The surface this nanobody covers on the HopJ type III effector protein of Gammaproteobacteria takes in an N-terminal helix with acidic and hydrophobic side chains, the end of a helix bearing arginine and histidine, and the C-terminal stretch.

Target sequence: MTLDALIAAIETAPDRVEFDDTQQVIEANYRYTPTGFRNGPLENAPGENAGSCRIFAFARRHGLSESQTLHCFGRFYRQDVLSDPTGEGHRNIRQFMQTGWQEIAFDRDPLTPLAM

Starting nanobody sequence: DVQLVESGGGLVQPGGSLRLSCAASGFTSFIVAYGWFRQAPGKEREFIGAINRVGSKTFYAVSEWGRFTISRDNSKNTLYLQMNSLRPEDTAVYYCAASLYFPLKKPEEYEYWGQGTLVTVSS

In silico complex, binder last:
């Protein structure tokens, strides 16, 4: 899947977007540097929750809405989190549902374009 | 490097229409969004509107509501500005610009700029 195809899918069929497709597209187009980030009260050390770090950095770079960003987590959001609203798993997803973009902060931009 | 080249400027009568093009070349695969700006003599560069890389989201300056349309042909890597109902105050140099991040409306948020194309609206 290309970067343009992923962005189009996020916009036209977000419920079809899968976590692994999102990760593969990010890794094909960007170099990931393990980076600390905050998500509301959650502190993620460099290298922790790398999948979340990649998705939040990618989504911020491309101006995705909060809903579009959540769909980039695929089944982890749509099935695991939504079917278990009182659960404790997937803390970064659950926290982002509460506080959105306003409380996301990175120590550095973890993504550097590869097509240079 | 990214290169942007505007074309399609010229003289047009008030009430007329004009379509500007911006050809993008070079390492464009990491560009997130494109914008159109204009600058009249003695004035600051003014935001017209922006479009994301796949052409699905557009934003326009409120003052340009309904007269200008931004579009993109991904197969030709070309950005367009369709201008209708032109007025003498639309006379300016028109610039296309590109950003590595989803832009706000300010010129300093765009990393790459074309050289511009002159549009003159006069009888």
């Amino acid at each position: 899947m290309t970067l343009d195809a992923l962005i189009a899918a996020i916009e036209t069929a977000p419920d079809r977007v899968e976590f692994d497709d999102t990760q593969q597209v990010i890794e094909a187009n960007y170099r990931y540097t393990p980076t600390g980030f905050r998500n509301g009260p959650l502190e993620n050390a460099p290298g922790e929750n790398a999948g979340s770090c990649r998705i939040f950095a990618f989504a911020r770079r491309h101006g995705l809405s909060e809903s579009q960003t959540l769909h980039c987590f695929g089944r982890f959001y749509r099935q695991d989190v939504l079917s278990d609203p009182t659960g404790e798993g997937h803390r970064n997803i659950r926290q982002f549902m509460q506080t959105g973009w306003q409380e996301i902060a990175f120590d550095r931009d973890p993504l550097t374009p590869l097509a240079m | 490097d990214v290169q942007l080249v505007e074309s399609g400027g010229g003289l047009v009568q008030p009430g007329g229409s004009l379509r500007l093009s911006c050809a993008a070349s070079g390492f464009t695969s990491f560009i997130v969004a494109y914008g159109w700006f204009r600058q009249a003599p003695g004035k600051e560069r003014e935001f017209i509107g922006a479009i994301n890389r796949v052409g699905s989201k557009t934003f326009y300056a409120v003052s340009e509501w309904g007269r200008f349309t931004i579009s993109r042909d991904n197969s030709k890597n070309t950005l367009y500005l369709q201008m209708n109902s032109l007025r003498p105050e639309d006379t300016a140099v028109y610039y296309c610009a590109a950003s590595l991040y989803f832009p706000l409306k300010k010129p300093e948020e765009y990393e790459y700029w074309g050289q511009g194309t002159l549009v003159t609206v006069s009888s």

Numbering runs sequentially along each chain and follows no antibody scheme. At the start, the binder's CDR1 rests on target R61, H62, P113 and A115, CDR2 meets target L3, D4, I7 and E11, and CDR3 engages target R61 to G63 and D109. All structures and effects on binding here are computed, not measured. Each design is made from and compared with the best so far, called the working design.

Q: Is binding predicted to be lost with V32S?

A: Yes, predicted binding declines. Binder V32 lies against target R61 and H62, and serine offers them less nonpolar surface. That may be the cost, but the variant cannot be placed reliably on the target. The starting sequence remains the working design.

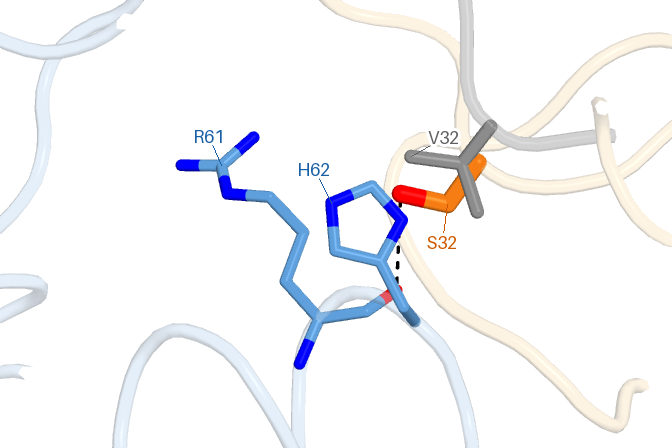
V32S is shown beside target R61 and H62, with the old side chain gray, the new one orange and target residues blue. These views use one predicted model apiece and draw its polar contacts as dashes; the discussion ignores those that don't recur across predictions.

Q: Is the modelled effect of Y101F+F102Y on affinity positive, negative, or null?

A: Negative. In CDR3, Y101 rests on target R61 and hydrogen-bonds to D109, while F102 makes a backbone hydrogen bond with target R61 and covers H62 and G63. The changes remove a hydroxyl at 101 and add one at 102. No dependable complex emerges, and neither change can be blamed alone.

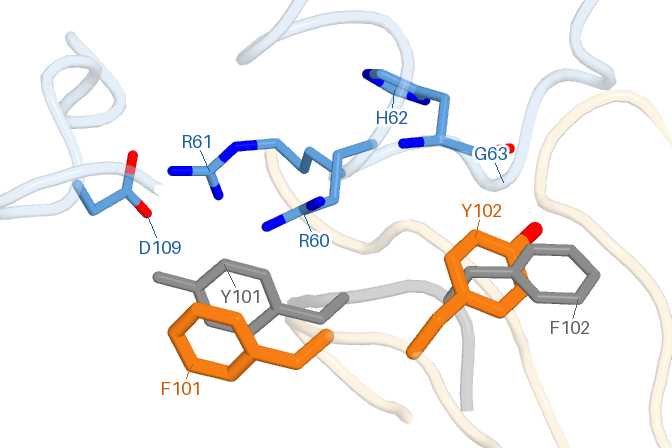
Y101F+F102Y is laid onto the earlier design's pose near target R61, H62, G63 and D109.

Q: Is V54I a gain, a loss, or neutral for predicted binding?

A: A large gain. Binder V54 in CDR2 touches target D4 and I7. Isoleucine keeps those contacts and also reaches A8, so its extra carbon probably improves the fit along the helix. V54I is carried forward.

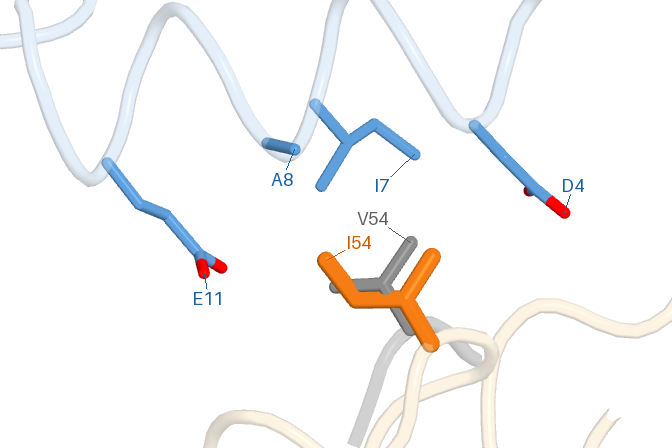
V54I is shown with target D4, I7, A8 and E11.

Q: Is binding expected to be lost with P103G?

A: No, it is predicted to improve. Neither proline nor glycine at this CDR3 position keeps in contact with the target, so contacts do not explain the result. Glycine may let the neighbouring loop residues settle more easily. P103G joins the working design.

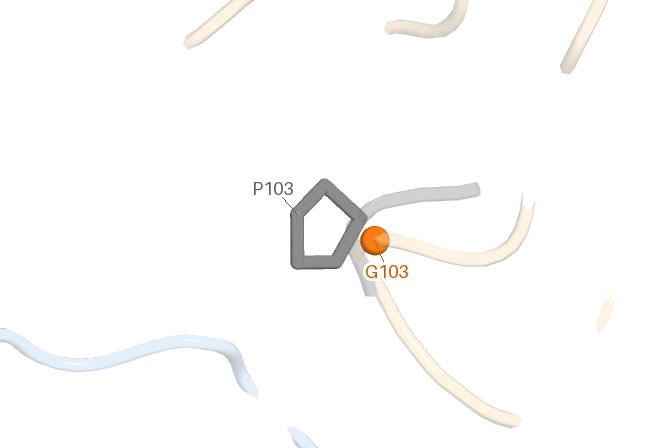
P103G is shown with no target residue near enough to draw.

Q: With V54I and P103G in place, is the predicted effect of V32S positive, negative, or null?

A: About null. Serine only grazes target R61 and H62, where valine sits snugly, and binder F102 loses its contact with target G63. The cost of this change seems to depend on the rest of the binder. The working design keeps valine.

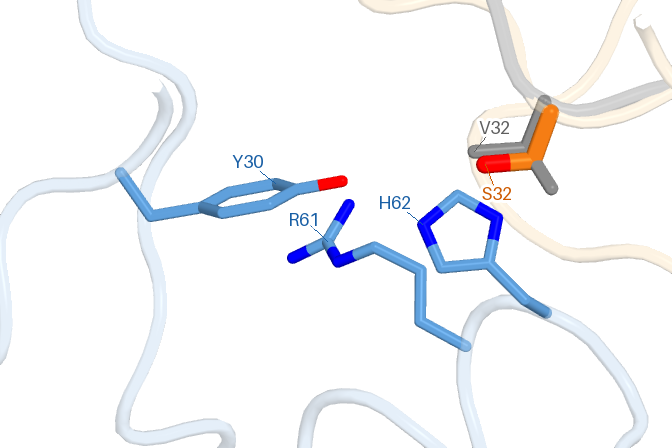
V32S is shown with target Y30, R61 and H62.

Q: Does F30G+V32S count as a gain, a loss, or neutral for modelled binding?

A: A gain. Binder F30 in CDR1 lies on target P113, A115 and M116, whereas glycine just brushes R61 and P113. S32 again has little contact with target R61 and H62, and binder F102 again leaves target G63. Since V32S alone is about neutral, the benefit probably comes from F30G, alone or together with serine, though the reduced contact does not explain it. Both changes are carried forward.

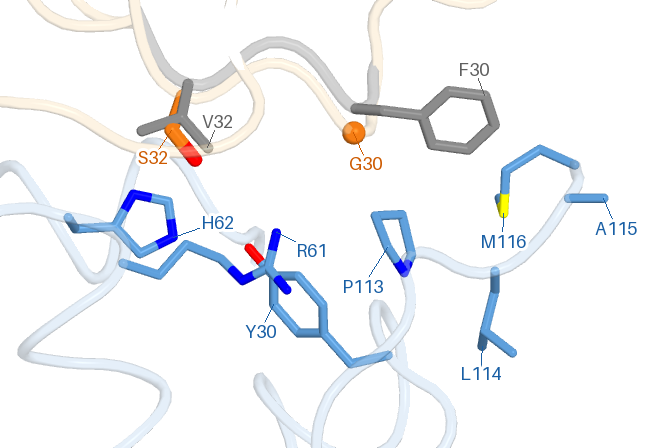
F30G+V32S is shown with target R61, H62 and P113 to M116.

Q: Does S32T+R53L cost any predicted binding?

A: Yes, a great deal. Binder S32 has little target contact, but R53 in CDR2 forms a salt bridge with target D4 and lies along L3 and I7. Leucine cannot supply that charge. The variant has no trustworthy placement, however, and threonine may share the blame. Neither change is kept.

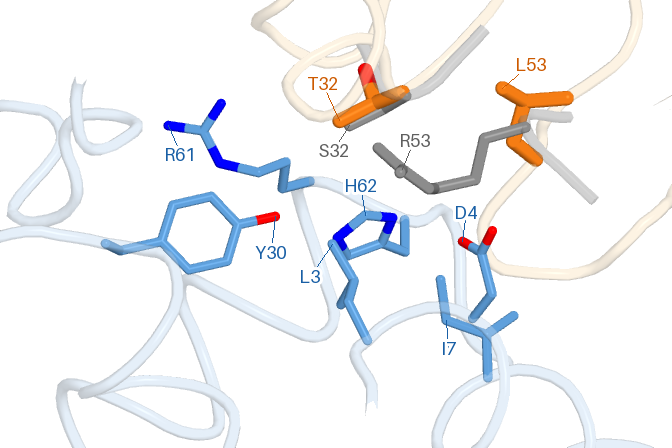
S32T+R53L is laid onto the earlier design's pose near target L3, D4, I7, R61 and H62.

Q: Is the computed effect of S32E on affinity positive, negative, or null?

A: Strongly negative. Unlike serine, glutamate presses on target H62 and hydrogen-bonds to it and to target Y30. Elsewhere, binder R53 leaves target L3, binder Y101 stops resting on target D109, and binder K57 trades its hydrogen bond to target G63 for contact with E11. Accommodating glutamate appears to disturb the wider interface, and serine stays.

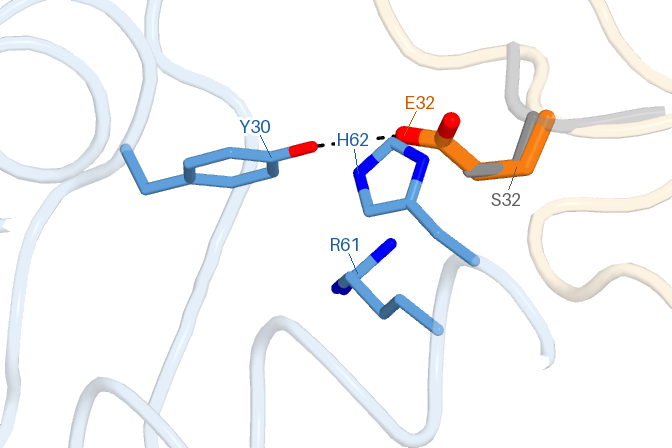
S32E is shown with target Y30, R61 and H62.

Q: For predicted binding, is S29F a gain, a loss, or neutral?

A: A loss. Binder S29 in CDR1 skims target L3 and L114, while phenylalanine settles on P113, L114 and A115. The added contact does not account for the decline, though bulk here may hinder the fit of the other loops.

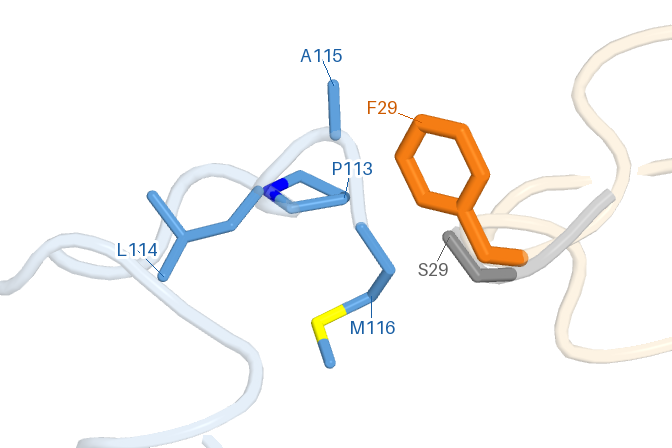
S29F is shown with target P113 to M116.

Q: Is modelled binding lost with S32L?

A: Yes, it declines. Leucine restores close contact with target R61 and H62, yet the working design stays ahead. Together with the glutamate result, this suggests that binder position 32 has little room for a longer side chain.

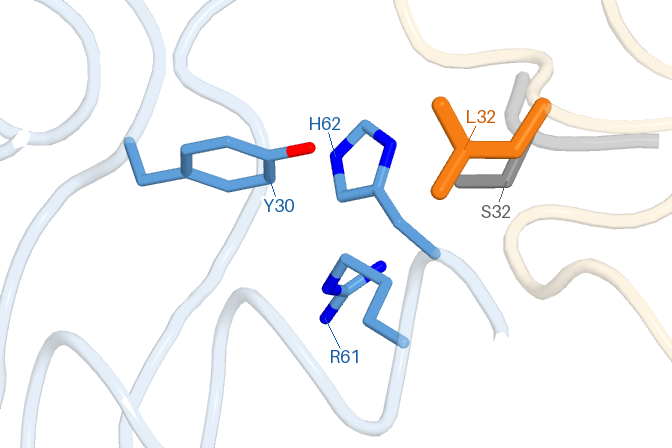
S32L is shown with target Y30, R61 and H62.

Q: Is R53K expected to have a positive, negative, or null effect on affinity?

A: Negative. Lysine keeps the salt bridge to target D4 and the contact with L3, but misses I7. Charge alone seems insufficient, and arginine's longer reach and broad tip may suit this helix better.

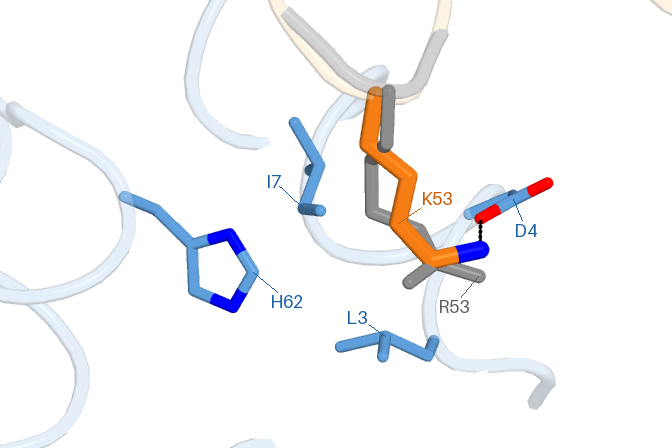
R53K is shown with target L3, D4, I7 and H62.

Q: Which label fits the predicted binding of K57H: gain, loss, or neutral?

A: Loss. Binder K57 in CDR2 hydrogen-bonds to the backbone of target G63. Histidine makes no lasting contact with the target, probably because it is shorter and less flexible.

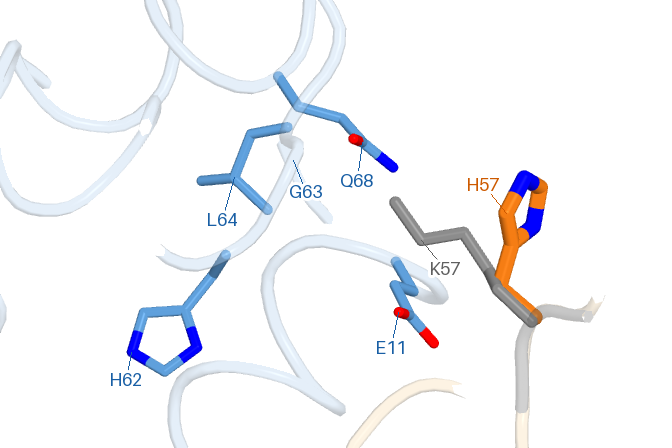
K57H is shown with target E11, H62, G63, L64 and Q68.

Q: Is binding predicted to be lost with N52Q+F102S?

A: Yes, predicted binding falls sharply. Binder N52 in CDR2 hydrogen-bonds to target E11, and binder F102 pairs with the backbone of target R61 and leans on H62. Glutamine may be too long for the bond to E11, and serine lacks the ring. The variant's position is uncertain, and the two effects cannot be separated.

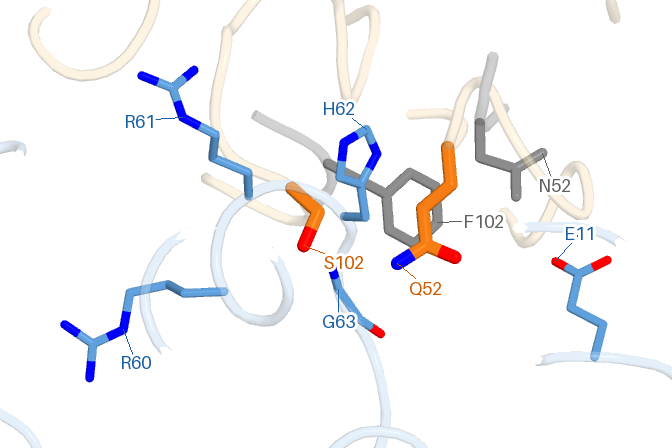
N52Q+F102S is laid onto the earlier design's pose near target E11 and R60 to G63.

Q: Is the modelled effect of F102Q on affinity positive, negative, or null?

A: Negative. Glutamine preserves the backbone bond with target R61 and the contact with H62, and also touches G63. No missing contact explains the decline, but an aromatic ring may sit against histidine more favorably than a flexible polar chain does.

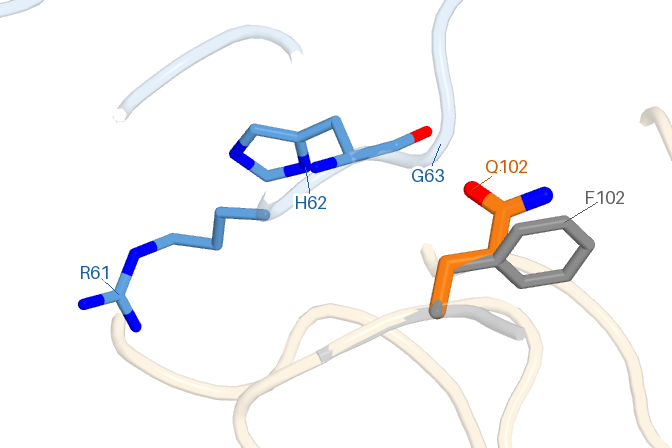
F102Q is shown with target R61, H62 and G63.

Q: Is R53Q a gain, a loss, or neutral for computed binding?

A: A large loss. Glutamine hydrogen-bonds to target H62, giving up the salt bridge with D4 and the contacts with L3 and I7. The smaller penalty for lysine suggests that a positive charge helps hold this position against the helix.

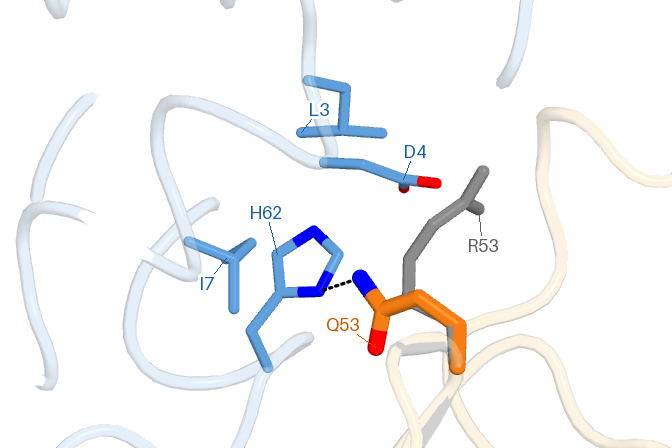
R53Q is shown with target L3, D4, I7 and H62.

Q: Is binding expected to be lost with G30Y?

A: Yes, it is predicted to weaken. Where binder G30 hardly meets the target, tyrosine lies on target P113 and A115, much as the original phenylalanine does. Both rings fare worse than glycine, perhaps because CDR1 benefits from less bulk or a freer backbone.

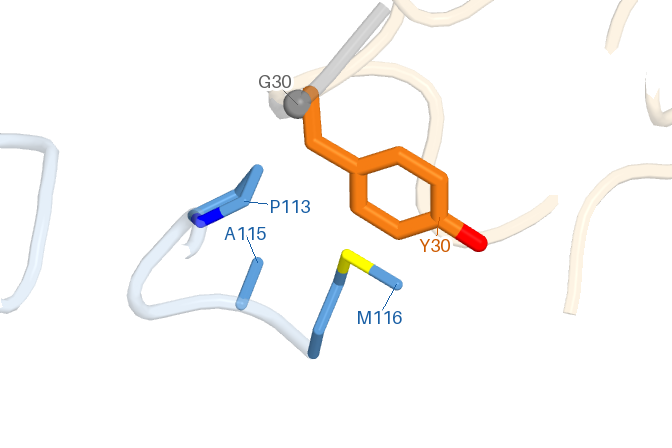
G30Y is shown with target P113, A115 and M116.

Q: Is the predicted effect of G30I+K57D on affinity positive, negative, or null?

A: Strongly negative. Isoleucine adds bulk where glycine only brushes target R61 and P113. Aspartate cannot donate lysine's hydrogen bond to target G63, and may be repelled by nearby E11. Either change could contribute, and there is no reliable complex to inspect. The working design stands.

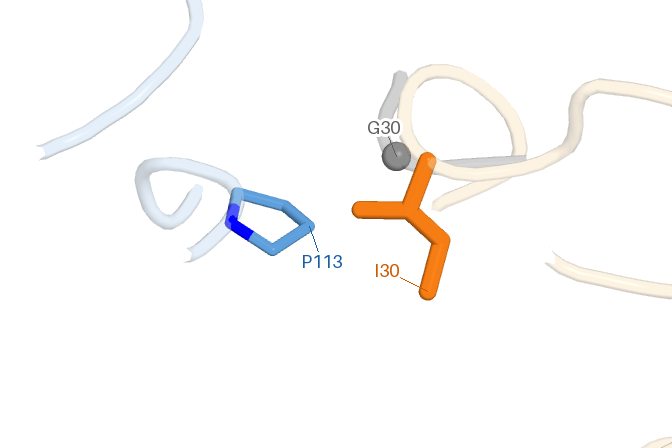
G30I is shown with target P113.

The best design overall is F30G+V32S+V54I+P103G, which has a confidently modelled interface and is predicted to bind far better than the start.

Final sequence: DVQLVESGGGLVQPGGSLRLSCAASGFTSGISAYGWFRQAPGKEREFIGAINRIGSKTFYAVSEWGRFTISRDNSKNTLYLQMNSLRPEDTAVYYCAASLYFGLKKPEEYEYWGQGTLVTVSS

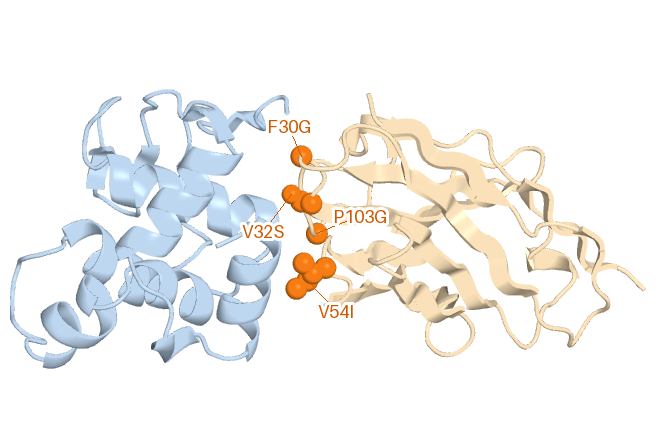
The whole final complex is shown with the target pale blue, the binder pale orange and the side chains that differ from the start as orange spheres.

The predictions favor a binder that holds this target through CDR2 and CDR3. Along the N-terminal helix, they prefer arginine at 53 to pair with target D4 and cover L3 and I7, and isoleucine at 54 to extend contact to target A8. Binder N52 and S56 offer small polar groups to target E11, though neither is varied alone, and the long lysine at 57 reaches the backbone of target G63. In CDR3, L100 and F102 bond through their backbones to target R61, Y101 hydrogen-bonds to target D109, and the favored choices are phenylalanine at 102, against target H62, and glycine at 103.

In CDR1, the predictions favor small residues at 29, 30 and 32. They argue against rings at 29 or 30, long side chains at 32, and giving up the interactions of R53 or K57, even when a replacement makes new contacts of its own.